# Changes to a minibinder against the penicillinase repressor

Target, the penicillinase repressor: MQLSNSEEQLMEHLWKLEKAFMKDLLEAYPEPKPATTTVATLLKRMIDKKFVAYNEFGNSREYYPLVEKTVYFSKHVNGLISSFFNNSASQFASFFTKGTNLSASELEELRKIIDSEIQKKKK

Starting binder: SEDSKYSRKELRRLYAKYARKHAKLYKKTGNIIALMFAKQLRKMSKKGIYSYLFALLARYVFKLLEN

This is the structural model for those sequences.
């Protein structure tokens, strides 16, 4: 399940704030700011997708992320690597070794990140 | 088909943007992954070769690596 570009922008504000009321989220946007109703609609979609939850404090909701930023981006990076390199680690390796002067150990670090994400999908 | 959501002009701009962001991150942190992405974005831009999927990959890797 994936966030839209607008939902990702809001989610990045929430990750930075860690927890936020609506006014805190609106304040985090640069000018021009979105309408409150726009942000509320995005939050509802993100709650339905299980990316965001909230606690109630009187008539106000304090929102917080259910998915960590690194977990979100790691998952999507792995998917994009699979798509761009046709599920081929050798295409990945060739792409970066032909274009860079990296040591073997540096390339192995990148490979370990990719392998870790692939293994998570197999469990 | 949704082969790309971005025009060629938009992809050129994204490549330039994320090449600079990755180069700056490498200068700050020494993270070799950022150097690899900066170099590849510049190499492909010089050749006029743009890929929507690689632009997204470069963006998301940057978001993963930034502090």
């Amino acid at each position: 399940m994936q966030l839209s570009n607008s939902e990702e922008q809001l989610m990045e504000h929430l990750w930075k704030l860690e927890k936020a009321f609506m006014k805190d989220l609106l304040e985090a946007y640069p000018e021009p700011k979105p309408a409150t109703t726009t942000v509320a609609t995005l939050l509802k979609r993100m709650i339905d997708k299980k990316f965001v939850a909230y606690n109630e404090f009187g008539n106000s909701r304090e929102y917080y992320p259910l998915v960590e930023k690194t977990v979100y981006f790691s998952k999507h990076v792995n998917g994009l690597i699979s798509s761009f390199f046709n599920n081929s680690a050798s295409q990945f390796a060739s792409f970066f070794t032909k274009g860079t002067n990296l040591s073997a150990s540096e390339l192995e670090e990148l490979r370990k990140i990719i392998d870790s994400e692939i293994q998570k999908k197999k469990k | 088909s949704e082969d790309s959501k971005y025009s060629r002009k938009e992809l050129r701009r994204l490549y330039a943007k994320y090449a600079r962001k990755h180069a700056k991150l490498y200068k700050k942190t020494g993270n070799i992954i950022a150097l690899m992405f900066a170099k590849q974005l510049r190499k492909m831009s010089k050749k006029g070769i743009y890929s929507y999927l690689f632009a997204l990959l470069a963006r998301y890797v940057f978001k993963l690596l930034e502090n």

All structures and binding outcomes were computed, not measured, and reflect how a prediction model rated each interface.

## Mutant 1: F to Y at position 37

Binding was assessed for F to Y at position 37, and the mutant was predicted to bind about as strongly as the starting design, which remained the incumbent. Either ring, in the binder's second helix, lay against target F96.

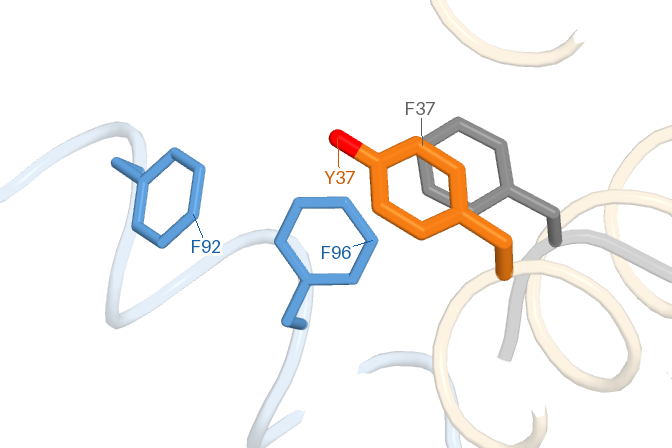
F to Y at position 37, with the old side chain gray, the new one orange, and target F92 and F96 blue. In every panel, a dashed line is a polar contact in that particular model; some don't hold up in repeat predictions, and the text doesn't count them.

## Mutant 2: S to D at position 51

The binder was changed by S to D at position 51, with essentially no predicted effect on binding. This loop residue went from grazing target F84 to resting against it, but a carboxylate probably gained little from an aromatic face. Serine stayed.

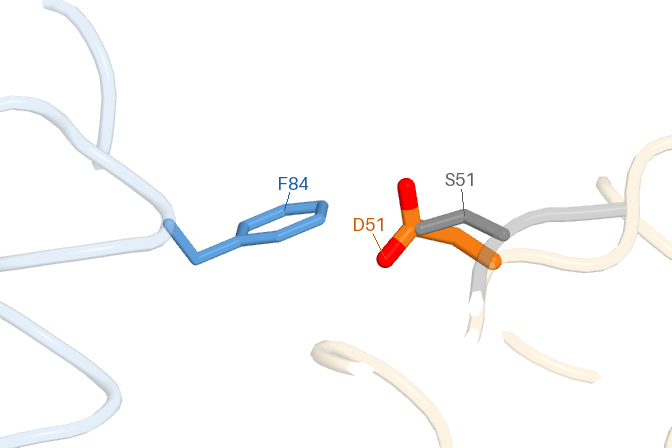
S to D at position 51, beside target F84.

## Mutant 3: F to L at position 54

Relative to the incumbent, F to L at position 54 weakened the predicted association and was dropped. From the binder's third helix, phenylalanine reached target F84, F95 and F96. Leucine missed F96, suggesting that it filled this aromatic cluster less well.

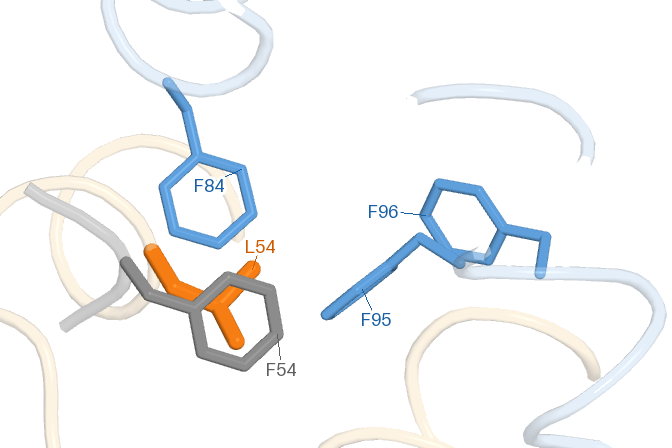
F to L at position 54, among target F84, F95 and F96.

## Mutant 4: Q to N at position 40

With Q to N at position 40, the binder was expected to bind less strongly, so glutamine stayed. It had stretched from the second helix to target F95 and F96. Asparagine, one methylene shorter, may have fallen short, although the mutant could not be placed reliably.

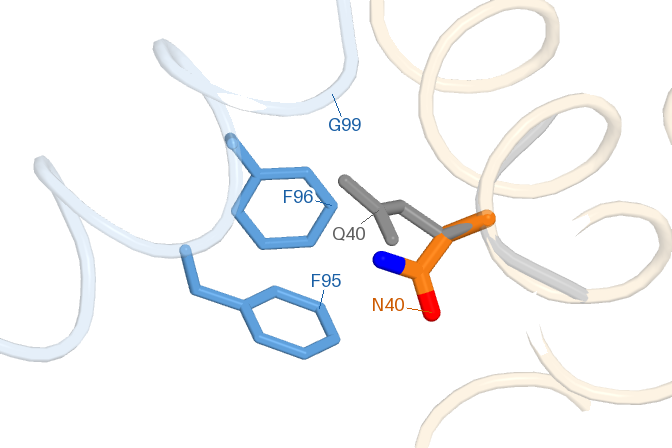
Q to N at position 40, overlaid on the incumbent's pose near target F95, F96 and G99.

## Mutant 5: V to T at position 61

Changing V to T at position 61 enhanced predicted binding, and this mutant became the incumbent. Valine in the third helix had pressed against target V77, whereas the similarly sized but more polar threonine only brushed it. The contacts did not explain the gain.

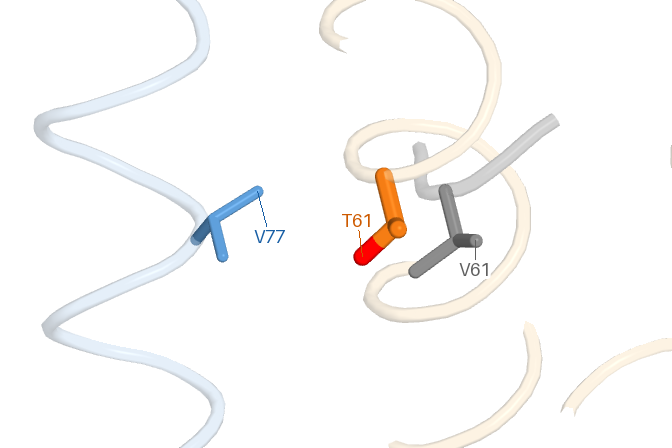
V to T at position 61, beside target V77.

## Mutant 6: F to W at position 54

Against the new incumbent, F to W at position 54 greatly weakened the modelled association and was rejected. No dependable binding arrangement emerged. The bulkier indole perhaps could not fit where phenylalanine had met target F84, F95 and F96.

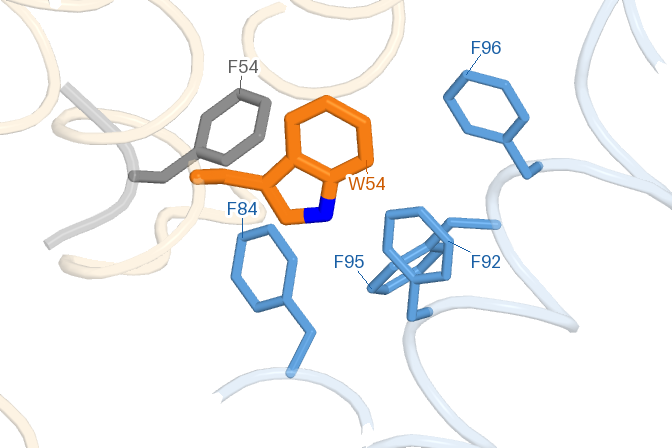
F to W at position 54, among target F84, F92, F95 and F96.

## Mutant 7: G to K at position 30

The mutant with G to K at position 30 was predicted to bind about as well as the incumbent and was not kept. The loop glycine had skimmed target E109, but lysine found no steady partner despite its complementary charge.

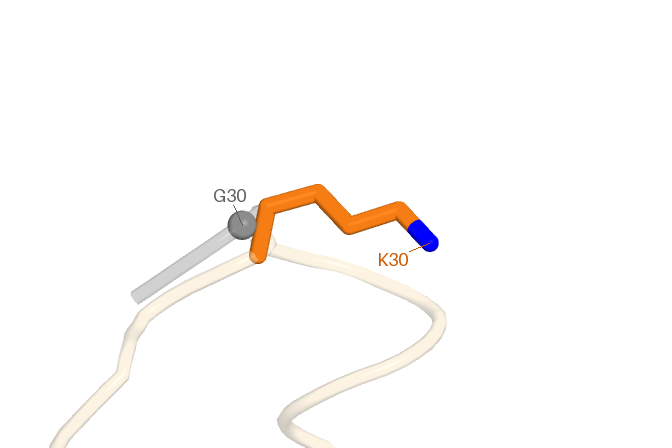
G to K at position 30, with no target residue close enough to draw.

## Mutant 8: I to N at position 32, I to F at 33, K to N at 39, Q to D at 40

These four changes to the second helix severely impaired predicted binding and were discarded. Binder I32 had contacted target E106, and binder I33 had grazed target L110. Binder K39 had formed a salt bridge with target E106 and a hydrogen bond to the backbone of target N101, while binder Q40 lay against target F95 and F96.

The mutant's placement was uncertain. Removing the positive charge and putting an acid beside aromatic rings were plausible costs, but no single change could be blamed.

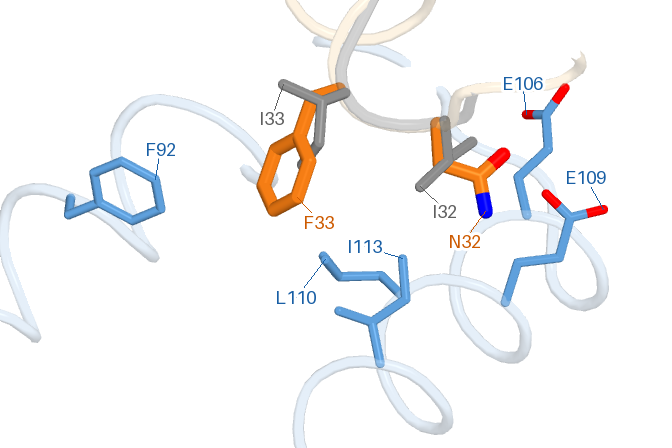
I to N at position 32 and I to F at 33, overlaid on the incumbent's pose near target E106, E109, L110 and I113.

## Mutant 9: L to I at position 64

Compared with the incumbent, L to I at position 64 weakened the computed association, so leucine stayed. Late in the third helix, it had touched target T70, F73 and S74. Isoleucine traded target T70 for V77, while binder L57 lost its own contact with V77. Branching nearer the backbone may have disturbed the packing.

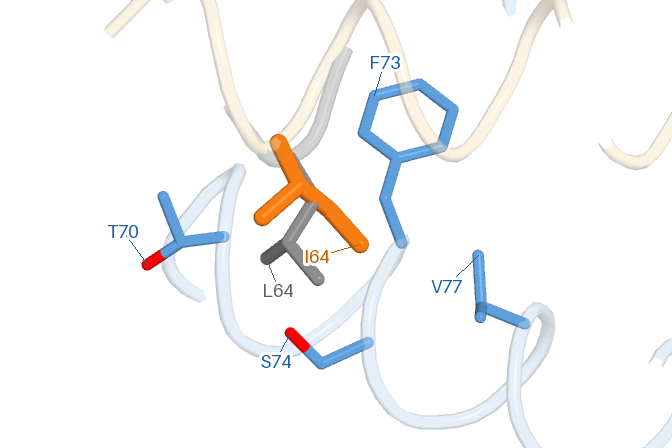
L to I at position 64, beside target T70, F73, S74 and V77.

## Mutant 10: L to Y at position 57

With L to Y at position 57, the mutant was predicted to bind far less strongly and was set aside. Leucine in the third helix had nestled against target V77, L80 and I81. No convincing complex emerged with tyrosine, whose size and hydroxyl probably suited this hydrophobic patch poorly.

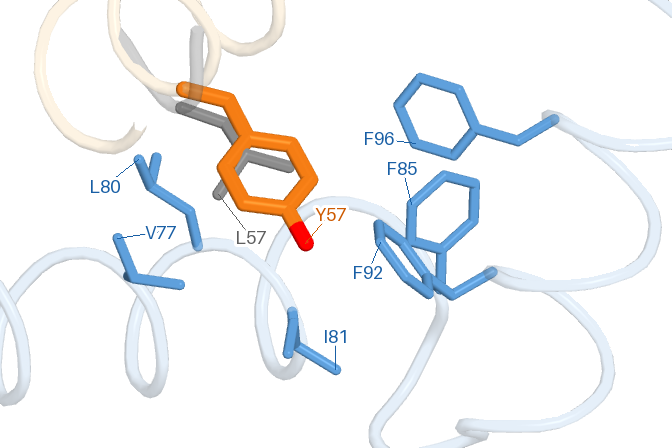
L to Y at position 57, among target residues including V77, L80, I81 and F85.

## Mutant 11: F to Y at position 37

The binder, now carrying T61, was again changed by F to Y at position 37. Predicted binding improved, making this the incumbent. The ring still met target F96, while binder L53 gained contact with target F84. The benefit may have been indirect, and it showed that a change's effect could depend on the surrounding sequence.

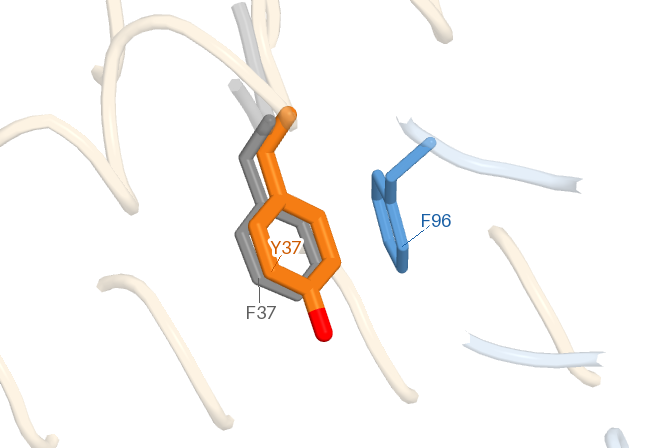
F to Y at position 37, beside target F96.

## Mutant 12: G to K at position 30

Relative to this incumbent, G to K at position 30 left the predicted association about the same and was not adopted. Neither loop residue made lasting contact with the target.

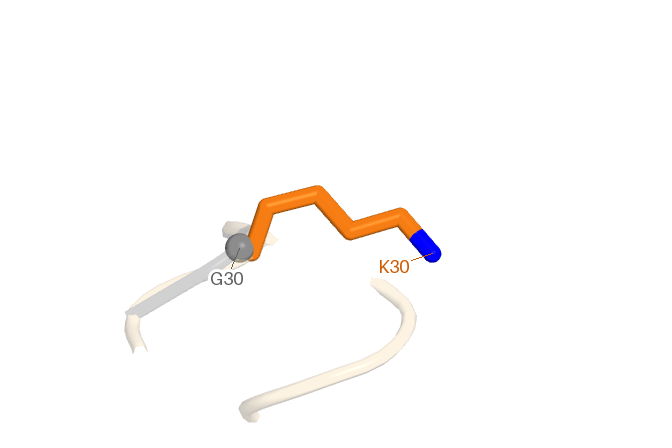
G to K at position 30, with no target residue near enough to show.

## Mutant 13: G to K at position 30, S to L at 51, L to K at 53, R to Y at 59

The mutant combining these changes was predicted to bind more strongly and became the incumbent. Binder L51 settled against target F84, which serine had only grazed, and binder K53 preserved leucine's contact with that ring, presumably through its hydrocarbon stem. Binder Y59 replaced arginine's salt bridge to target E8 with a hydrogen bond, while binder K30 remained unengaged.

Among other shifts, binder Q40 gained a hydrogen bond to the backbone of target F95, and binder K39 moved from packing against target T100 to N101. Better hydrophobic cover of target F84 may have helped, but no change was isolated as the cause.

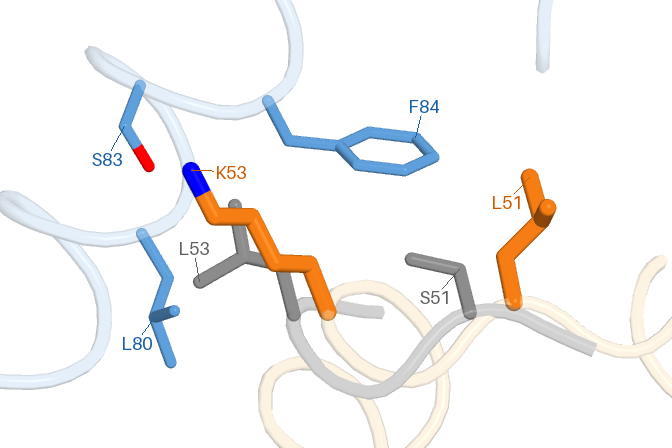
L to K at position 53 and S to L at 51, near target L80, S83 and F84.

## Mutant 14: F to L at position 54

Changing F to L at position 54 in this background impaired predicted binding, and phenylalanine was retained. This time leucine reached target F84, F95 and F96, but binder L57 lost target I81, among other shifts. Both leucine mutants therefore pointed to the ring's shape mattering beyond simply reaching F96.

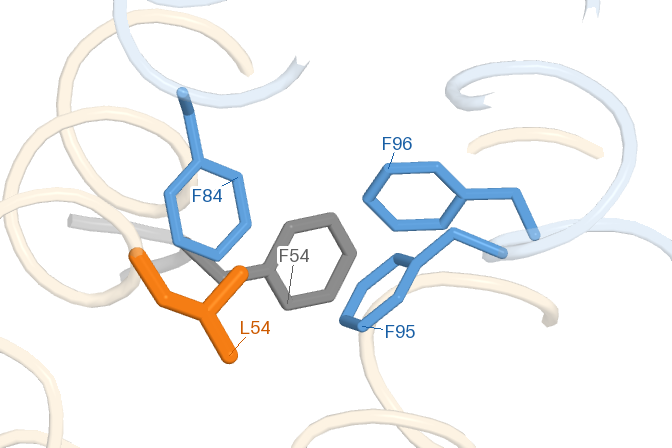
F to L at position 54, facing target F84, F95 and F96.

## Mutant 15: Y to L at position 26, L to R at 51, K to M at 63, N to M at 67

Together these changes greatly weakened the modelled association, and none was kept. Binder Y26, in the first helix, had lacked a steady partner, but binder L51 had covered target F84, binder K63 had formed a salt bridge with target E12, and the binder's terminal N67 had touched target K69 and T70. Losing the bridge and the leucine may have hurt, though the complex was too uncertain to tell.

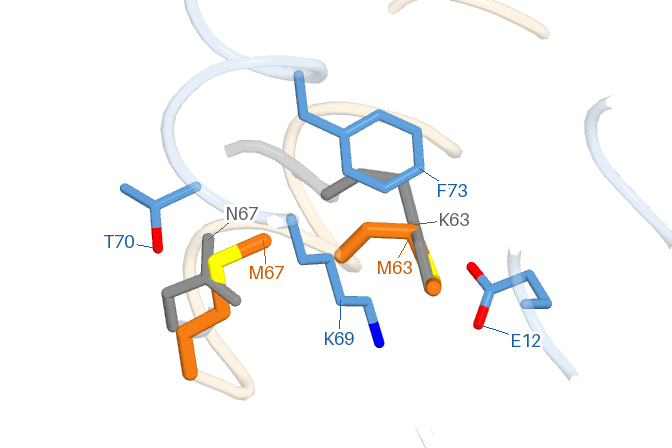
K to M at position 63 and N to M at 67, near target E12, K69, T70 and F73.

## Mutant 16: Y to F at position 26, K to H at 43, K to E at 53, L to P at 64

This mutant was expected to bind far less strongly than the incumbent and was rejected. Binder position 26 stayed unengaged, and binder E53 still met target F84. Binder H43, in the second helix, kept target G99 but lost lysine's hydrogen bond to the backbone of target K98. Binder P64 gave up target S74 and V77, and binder K39 lost its salt bridge. Proline may have distorted the third helix, although its share was not isolated.

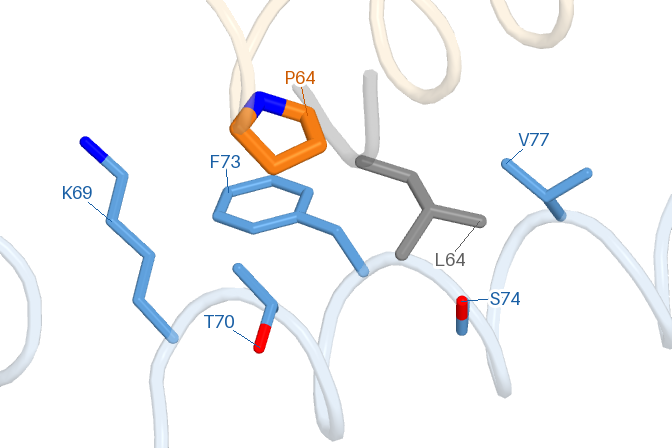
L to P at position 64, near target K69, T70, F73, S74 and V77.

## Mutant 17: L to F at position 35, F to Y at 54, L to N at 57, E to I at 66

These changes brought a large predicted impairment, and the incumbent stood. Binder L35 had contacted target E106, and binder E66 had just brushed target K69. Binder F54 had occupied the aromatic cluster, while binder L57 met target V77, L80, I81 and F85. Polar groups at those two hydrophobic sites were likely costs, but no trustworthy pose was available to check.

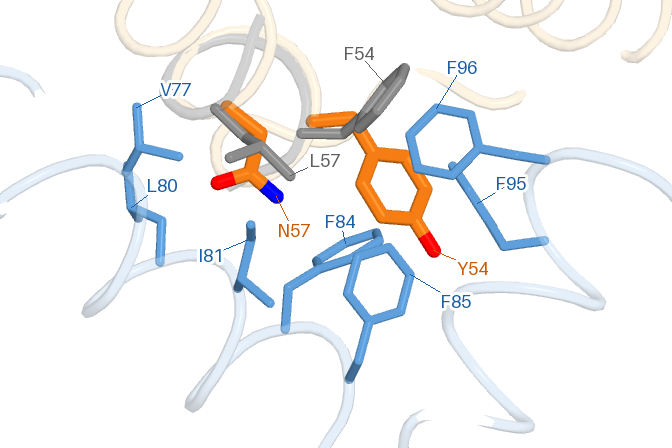
L to N at position 57 and F to Y at 54, overlaid on the incumbent's pose near target V77, L80, I81, F84, F85, F95 and F96.

## Mutant 18: S to D at position 1, D to E at 3, Y to F at 37, Y to S at 60

Relative to the incumbent, these changes sharply weakened the predicted association and were dropped. Binder positions 1 and 3 had no steady contacts before or after, and binder F37 still met target F96. Binder Y60, in the third helix, had hydrogen-bonded to target E8 and lain against target F73, H76 and L80. Serine lost that bond and merely skimmed the surface, probably a major cost, although reversing position 37 may also have contributed.

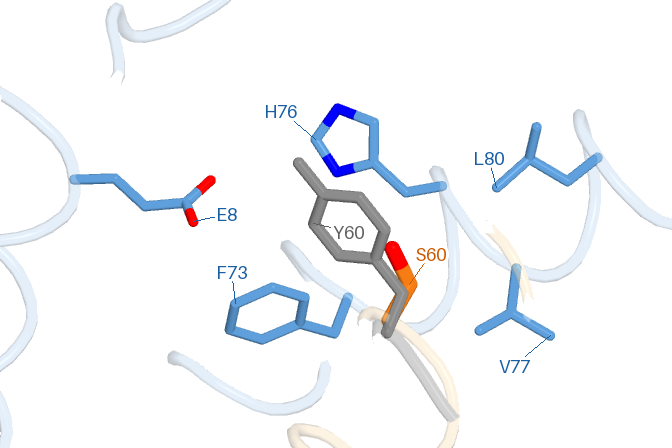
Y to S at position 60, near target E8, F73, H76, V77 and L80.

## The final design and what the target wants

Mutant 13 was the best design, predicted to bind far better than the start. It carried K30, Y37, L51, K53, Y59 and T61.

Final sequence: SEDSKYSRKELRRLYAKYARKHAKLYKKTKNIIALMYAKQLRKMSKKGIYLYKFALLAYYTFKLLEN

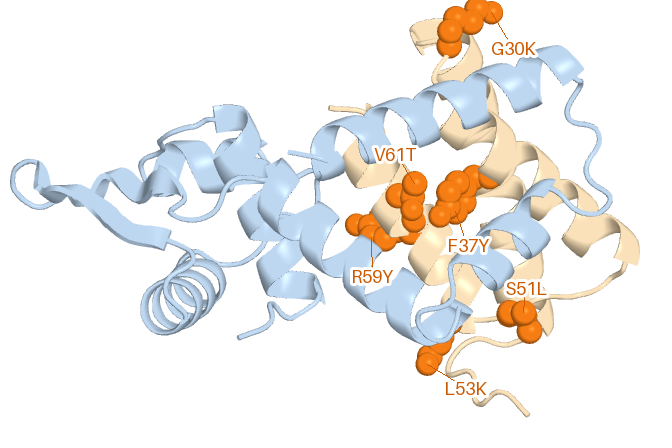
The final complex, with the target pale blue, the binder pale orange, and side chains that differ from the start as orange spheres.

The predictions favored closely fitted side chains over the target's hydrophobic surface: binder phenylalanine at 54 against target F84, F95 and F96, and leucines at 57 and 64 along the target's T70 to F85 stretch. They also preferred glutamine at 40, threonine at 61 and, with that threonine present, tyrosine at 37.

Less directly, the combined changes supported binder leucine at 51, tyrosine at 60, and lysines at 39, 43 and 63, facing target E106, the K98 backbone and E12 respectively. The predictions argued against resizing position 54, placing bulky or polar residues at 57, shortening 40 or 60, and putting isoleucine or proline at 64.